Designing a nanobody against ribosomal protein uL29

The target is large ribosomal subunit protein uL29 from Candidatus Jorgensenbacteria, possibly just one domain of it: MKKNEFKEFKSKPLAELERAIADLEEKGAVLKLDVASGKIKSLKELRAVRKSIAQINTLITQKSAIARQDK

The starting binder is a nanobody of 123 residues: QVQLVESGGGLAQAGGSLRLSCAASGRTDSIDIYAWFRQPPGKEREFVAAGLVDGDETYYADSVKGRFTISRDNAKNTVYLQMNSLKPEDTAVYYCAASLDNDDPFDQDDLYWGQGTQVTVSS

Structure prediction before any mutation:
């Protein structure tokens, strides 16, 4: 995802990050079906979706670790 | 403004291997996706494999996963399809396809195509 869009995600609560992951996974499943049907231009968007999922998962891990330490 | 030329097709026995090549010429620096499709006798063209030029992302049809590998040599503007453990149902005309990064991303039929190369796998 874009650099300034990623900065906005950093401030989101865990519940919103988890919802964003679920939405992106659903989008990724649709894009995989598109590619399998021969719509190969969807592969670029699929890579962007997978990258966004990985970035948000990193944020979830970081926020979960900080929340445990601040209790 | 891209030309694609396949080679490496031919006759193979079941369990054998072939390596297909797809040489690109023209505006090759604008290509963002390479793909292989195939058309079995009497059937519609079907997706086989695809890869992104600027990454390691690849995707395969379930029927070829673990047997076929797409790869490329950017210095030669050439894409390969390594076909292992061939089966008679792999018999088809194999087509190389490419997408340019400035093409309409919503027009999934706007691709550049090679002429095709025949692969025949005997039992």
């Amino acid at each position: 995802m874009k650099k300034n869009e990623f900065k906005e995600f950093k401030s989101k609560p865990l519940a919103e990050l988890e919802r964003a992951i679920a939405d992106l996974e659903e989008k990724g499943a649709v894009l995989k079906l598109d590619v399998a049907s021969g719509k190969i231009k969807s592969l670029k968007e699929l890579r962007a979706v997978r990258k966004s999922i990985a970035q948000i998962n990193t944020l979830i891990t970081q926020k979960s670790a900080i929340a445990r330490q601040d209790k | 403004q891209v030309q694609l030329v396949e080679s490496g097709g031919g006759l193979a026995q079941a369990g054998g291997s072939l390596r297909l090549s797809c040489a690109a010429s023209g505006r090759t620096d604008s290509i963002d996706i390479y793909a292989w499709f195939r058309q079995p006798p009497g059937k519609e063209r079907e997706f086989v494999a695809a890869g992104l030029v600027d990454g390691d992302e690849t995707y395969y049809a379930d029927s070829v996963k673990g047997r076929f590998t797409i790869s490329r040599d950017n210095a030669k503007n050439t894409v390969y399809l390594q076909m292992n453990s061939l089966k008679p149902e792999d018999t088809a005309v194999y087509y190389c396809a490419a997408s340019l990064d400035n093409d309409d991303p919503f027009d999934q039929d706007d691709l550049y195509w090679g002429q095709g190369t025949q692969v025949t796998v005997s039992s």

The site is mostly helical, with a short loop at G38 and K39. Target residues V35, A36, I40, L43 and L46 offer a nonpolar surface, set among the positive charges of K32, K39, K41, K44, R47 and R50. At the start, the binder's CDR1 and framework cover I40, CDR2 lies along L43, R47 and R50, and CDR3 gathers around K41. Numbering is sequential along each chain and follows no antibody scheme. Every structure here, and every gain, loss or tie, is a computational estimate and not a measurement.

Round 1 combines A50L in CDR2 with Q108N in CDR3. The variant is predicted to engage the target far less strongly than the starting design, and has no reliable pose. Binder A50 only grazes target I40 and L43, while binder Q108 lies against K39 and K41 and hydrogen-bonds to S42 and the K41 backbone. Leucine may crowd the interface, or the shorter asparagine may fall short of those partners; the pair cannot be separated.

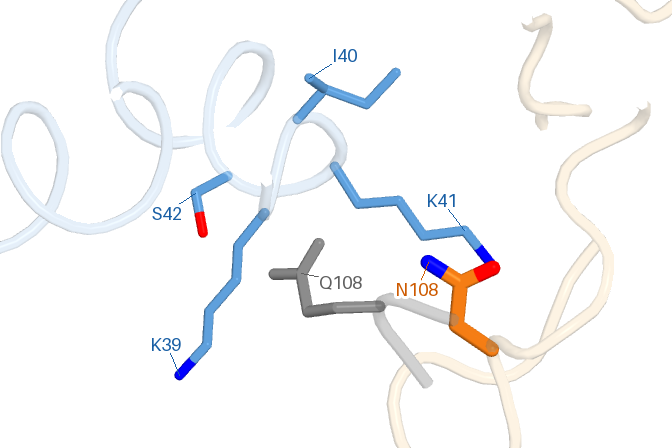
Q108N, laid onto the earlier design's pose near target K39, I40, K41 and S42, with the old side chain gray, the new one orange and target residues blue. Throughout, dashed lines are the polar contacts of just the one model drawn; a bond that most other predictions lack is treated as absent in the text.

Round 2 makes D56G and E57M in CDR2, and predicted binding is enhanced. Binder D56 has no lasting contact, and glycine there just brushes target R47. Binder E57 forms a salt bridge with target R50, whereas methionine lies across L43, L46, R47 and R50. A flexible nonpolar chain plausibly suits the two leucines and the hydrocarbon stems of the arginines, though glycine may also help by freeing the loop. Both substitutions enter the running best.

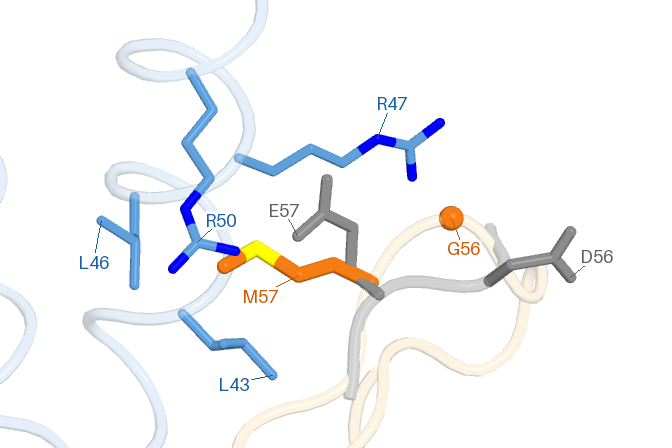
E57M and D56G with target L43, L46, R47 and R50.

Round 3 pairs L52D in CDR2 with D103Y in CDR3. Set against the running best, the variant is expected to bind far more weakly, and its placement is uncertain. Binder L52 rests on target L43, K44 and R47, while binder D103 hardly reaches K41. Aspartate at 52 would put a charge against a leucine, a likely cost, but the bulky tyrosine at 103 could also be responsible.

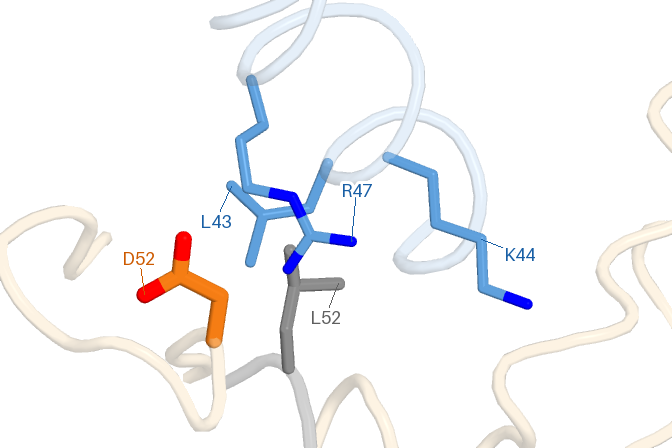
L52D with target L43, K44 and R47.

In round 4, the M57H substitution greatly reduces predicted affinity. The model cannot settle on a pose, so only the old contacts are known: methionine along target L43, L46, R47 and R50. A rigid, polar ring probably cannot follow that surface as methionine does.

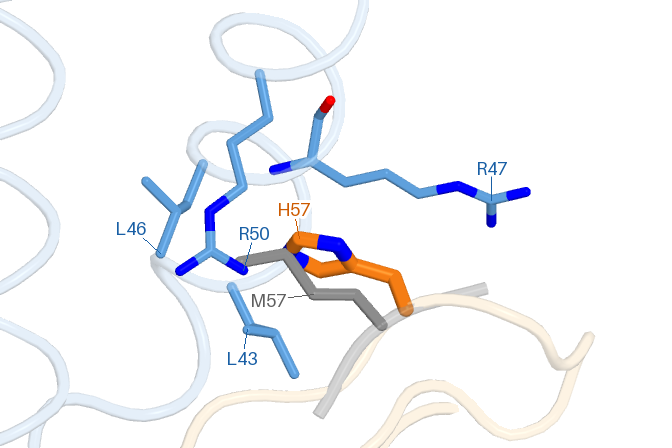
M57H with target L43, L46, R47 and R50.

In round 5, the L52Y variant is predicted to engage the target more strongly than the running best. Tyrosine keeps leucine's packing on target L43 and R47, gives up K44, and adds a hydrogen bond to the L43 backbone. Its neighbors adjust too. Binder Y59 gains contact with L43 and L46, D32 replaces D54 as the salt-bridge partner of R47, and I33 leaves I40 and K41. The likely advantage is a broad ring that both packs and offers a hydrogen bond. Y52 is carried forward.

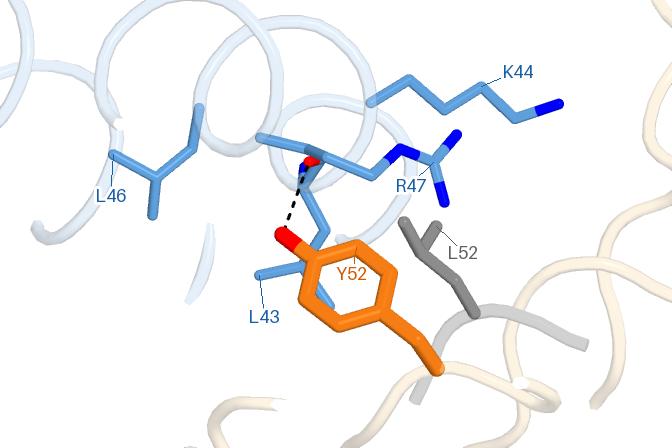
L52Y with target L43, K44, L46 and R47.

Round 6 makes Y52E, and computed binding is sharply diminished. Glutamate still touches target L43 and R47 and even forms a salt bridge with R47, but the backbone hydrogen bond is gone. Binder Y59 picks up V35, while D32 loses its bridge to R47 and D103 its bridges to K41 and K44. Matching a nearby charge seems a poor exchange for the ring and its hydrogen bond.

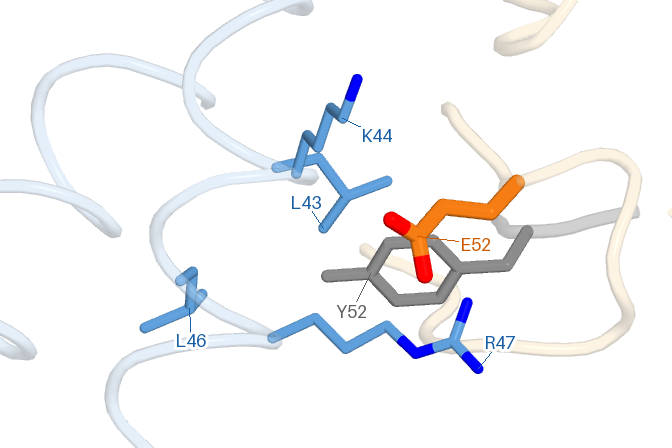
Y52E with target L43, K44, L46 and R47.

Round 7 compares A50H with the running best, and the variant is modelled as binding far more weakly. Binder A50 makes only a glancing contact with target L43, and the histidine variant yields no dependable pose. Together with round 1, this suggests that there is little room here. A light contact need not mean a cavity waiting to be filled.

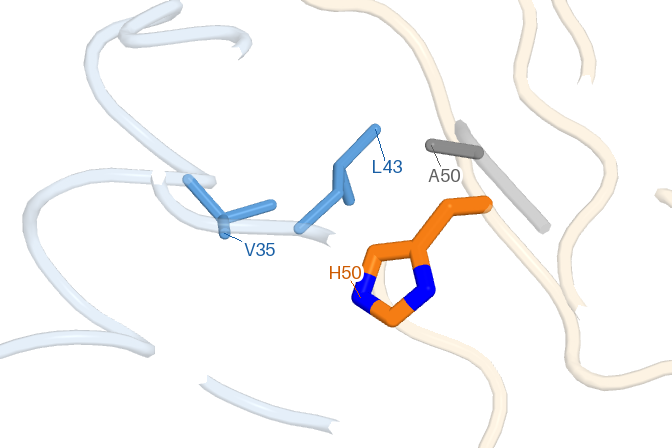
A50H with target V35 and L43.

In round 8, the CDR3 substitutions S99G and D104I greatly reduce predicted affinity, leaving the pose unresolved. Binder S99 sits against target K41 and hydrogen-bonds to K44, and the backbone of D104 bonds to K41. Glycine removes a hydroxyl and adds flexibility, while branched isoleucine restricts the backbone. Either could upset the loop.

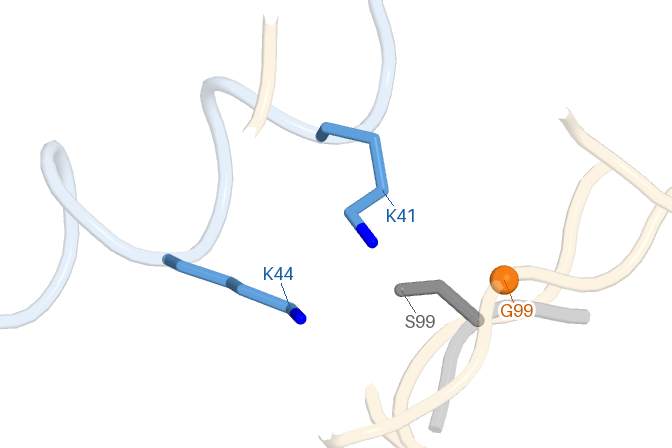
S99G with target K41 and K44.

Round 9 combines S99V and P105S, and the variant is expected to engage the target less strongly than the running best. Valine packs against target I40 and K41 but cannot make serine's hydrogen bond to K44. Binder P105 skims K41 and K44, whereas serine there has no persistent contact. D103 also loses both salt bridges, and Y59 loses K32. The missing hydroxyl or the loss of proline's stiffness could account for the decline.

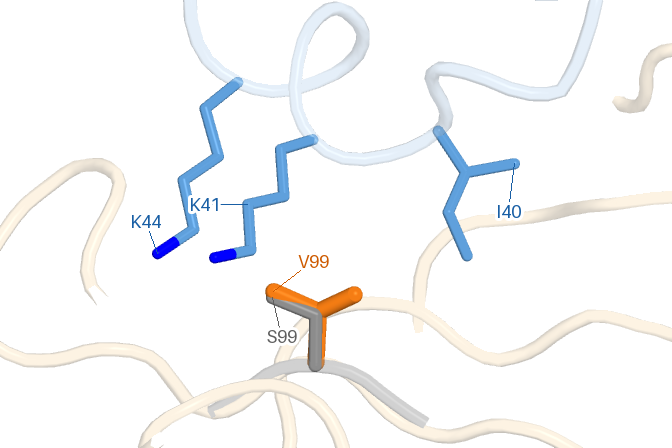
S99V with target I40, K41 and K44.

Round 10 makes D104L alone, and predicted binding is diminished. The backbone hydrogen bond to target K41 gives way to a faint touch. Binder D103 loses its salt bridge to K44 and D110 its bridge to K41, while R47 trades D32 for D54 and the G55 backbone. Since D104 bonds through its backbone, its side chain may matter indirectly, by shaping the loop or keeping it negatively charged.

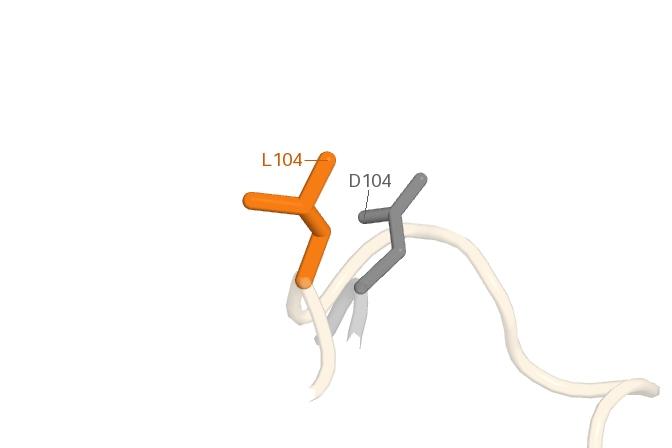
D104L, with no target residue close enough to be drawn.

Round 11 sets Y59H, in CDR2, against the running best, and the variant is computed to bind far more weakly. Tyrosine spans target K32, L43 and L46; histidine keeps K32 and reaches V35 but leaves both leucines. Binder Y52 loses its hydrogen bond and D32 its bridge to R47. New contacts from Y52 to K44, D54 to R47 and M57 to L46 apparently do not compensate. The smaller, more polar ring seems a poorer cover for the leucines.

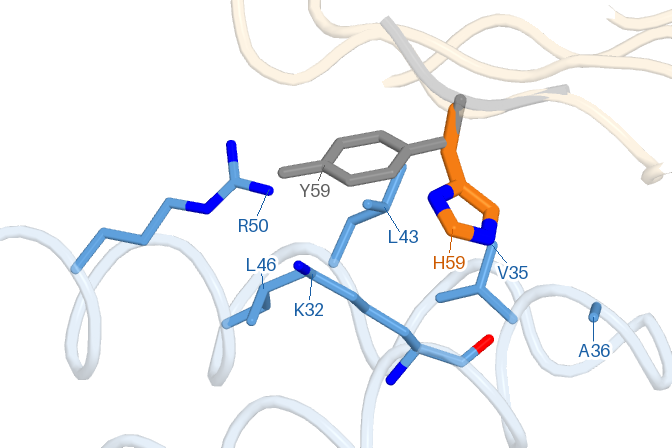
Y59H with target K32, V35, A36, L43, L46 and R50.

In round 12, the CDR3 substitutions P105N and D107Y reduce predicted affinity. Position 107 keeps its backbone hydrogen bond to target K41, and N105 adds one where proline scarcely made contact. However, binder D104 loses its own, D103 loses its bridge to K44, and R47 again trades D32 for D54 and G55. The loop seems to rearrange its bonds without profit, and either substitution could be the cause.

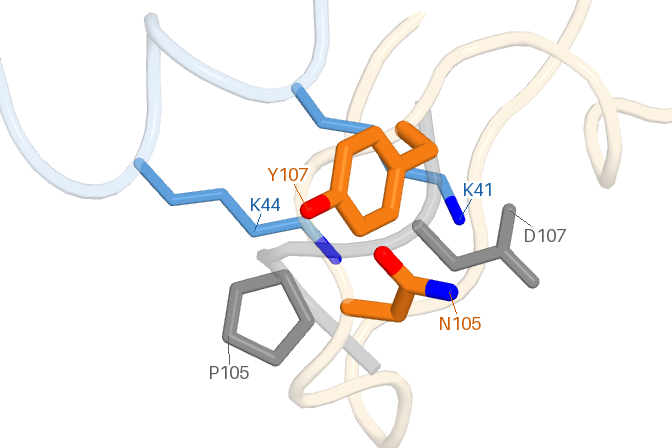
D107Y and P105N with target K41 and K44.

Round 13 joins I33L in CDR1 to Y59G. The variant is predicted to engage the target far less strongly than the running best, with no trustworthy pose. Binder I33 rests on target L43 and K44, and glycine at 59 removes the whole ring covering K32, L43 and L46. That loss would agree with round 11, but I33L is not tested alone and may contribute.

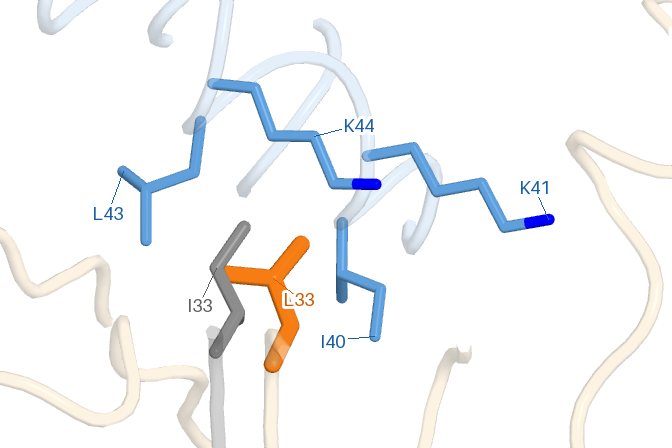
I33L with target I40, K41, L43 and K44.

Round 14 makes D110E in CDR3, and predicted binding is roughly preserved. Both acids form a salt bridge with target K41 and hold it through a backbone hydrogen bond. The flexible lysine presumably accommodates the extra length. The running best keeps D110.

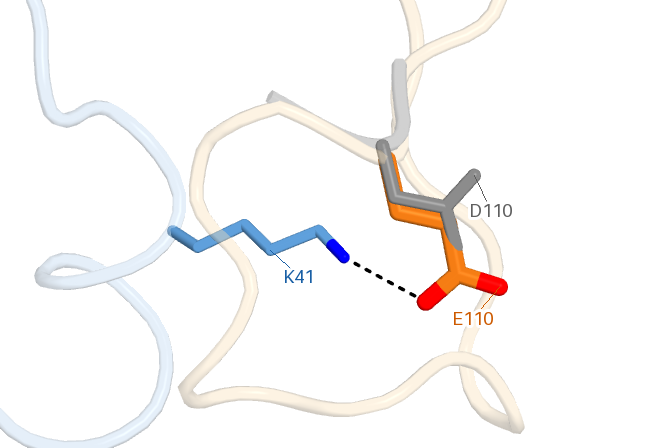
D110E with target K41.

Round 15 compares Y52T with the running best, and the variant is expected to bind far more weakly. Threonine touches only target L43, losing R47 and the backbone hydrogen bond. Binder Y59 slips off both leucines, D32 gives up R47 to D54 and packs against K44, and I33 regains I40. A hydroxyl on so short a side chain apparently cannot replace tyrosine's reach.

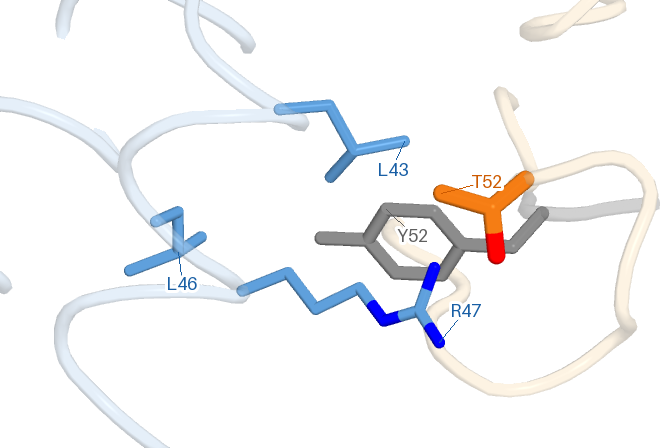
Y52T with target L43, L46 and R47.

In round 16, the Y52K substitution greatly reduces predicted affinity, and no convincing pose emerges. Lysine removes the ring that lies on target L43 and R47 and would bring a positive charge close to that arginine, so repulsion probably adds to the lost packing.

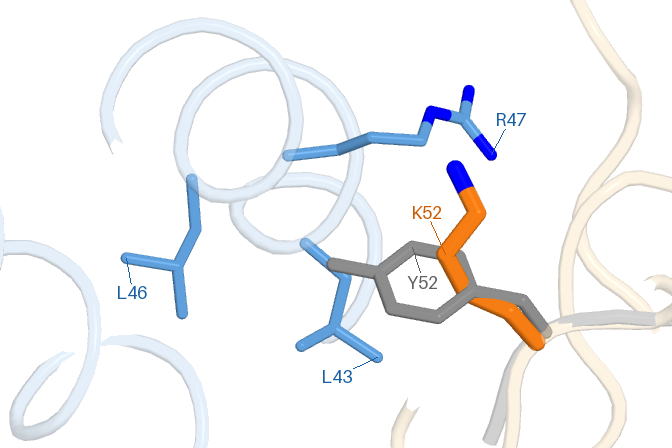
Y52K, laid onto the earlier design's pose near target L43, L46 and R47.

The best design overall is that of round 5, carrying L52Y, D56G and E57M. It is predicted to bind far better than the start, with moderate confidence in the modelled interface: QVQLVESGGGLAQAGGSLRLSCAASGRTDSIDIYAWFRQPPGKEREFVAAGYVDGGMTYYADSVKGRFTISRDNAKNTVYLQMNSLKPEDTAVYYCAASLDNDDPFDQDDLYWGQGTQVTVSS

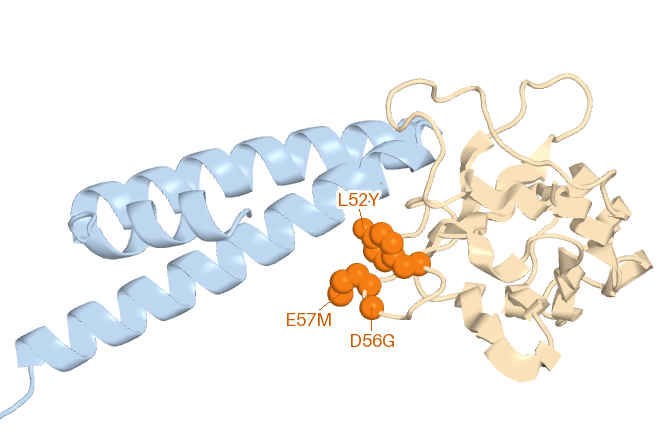
The final complex, with the target pale blue, the binder pale orange and the side chains that differ from the start as orange spheres.

Against target L43, L46 and R47, the predictions favor broad aromatic packing. Binder position 52 does best with tyrosine, which also bonds to the L43 backbone, and position 59 prefers tyrosine to histidine. Position 57 suits flexible methionine, introduced together with G56, although in the final model it packs only on R50. Position 50 is best left small. Binder A35, F37, F47 and L111 cover target I40, and I33 covers L43, but none is varied alone.

Around target K41 and K44, the predictions favor keeping CDR3 polar and acidic, with hydrogen bonds from S99, Q108 and the loop backbone, salt bridges from D103, and either acid at 110. CDR1 adds D32, which pairs with K44 and R47. The changes to avoid are charged or short side chains at 52, histidine at 50, 57 or 59, and a nonpolar replacement for D104. Although the site is strongly positive, the predictions favor acids around these two lysines and uncharged packing over the leucines.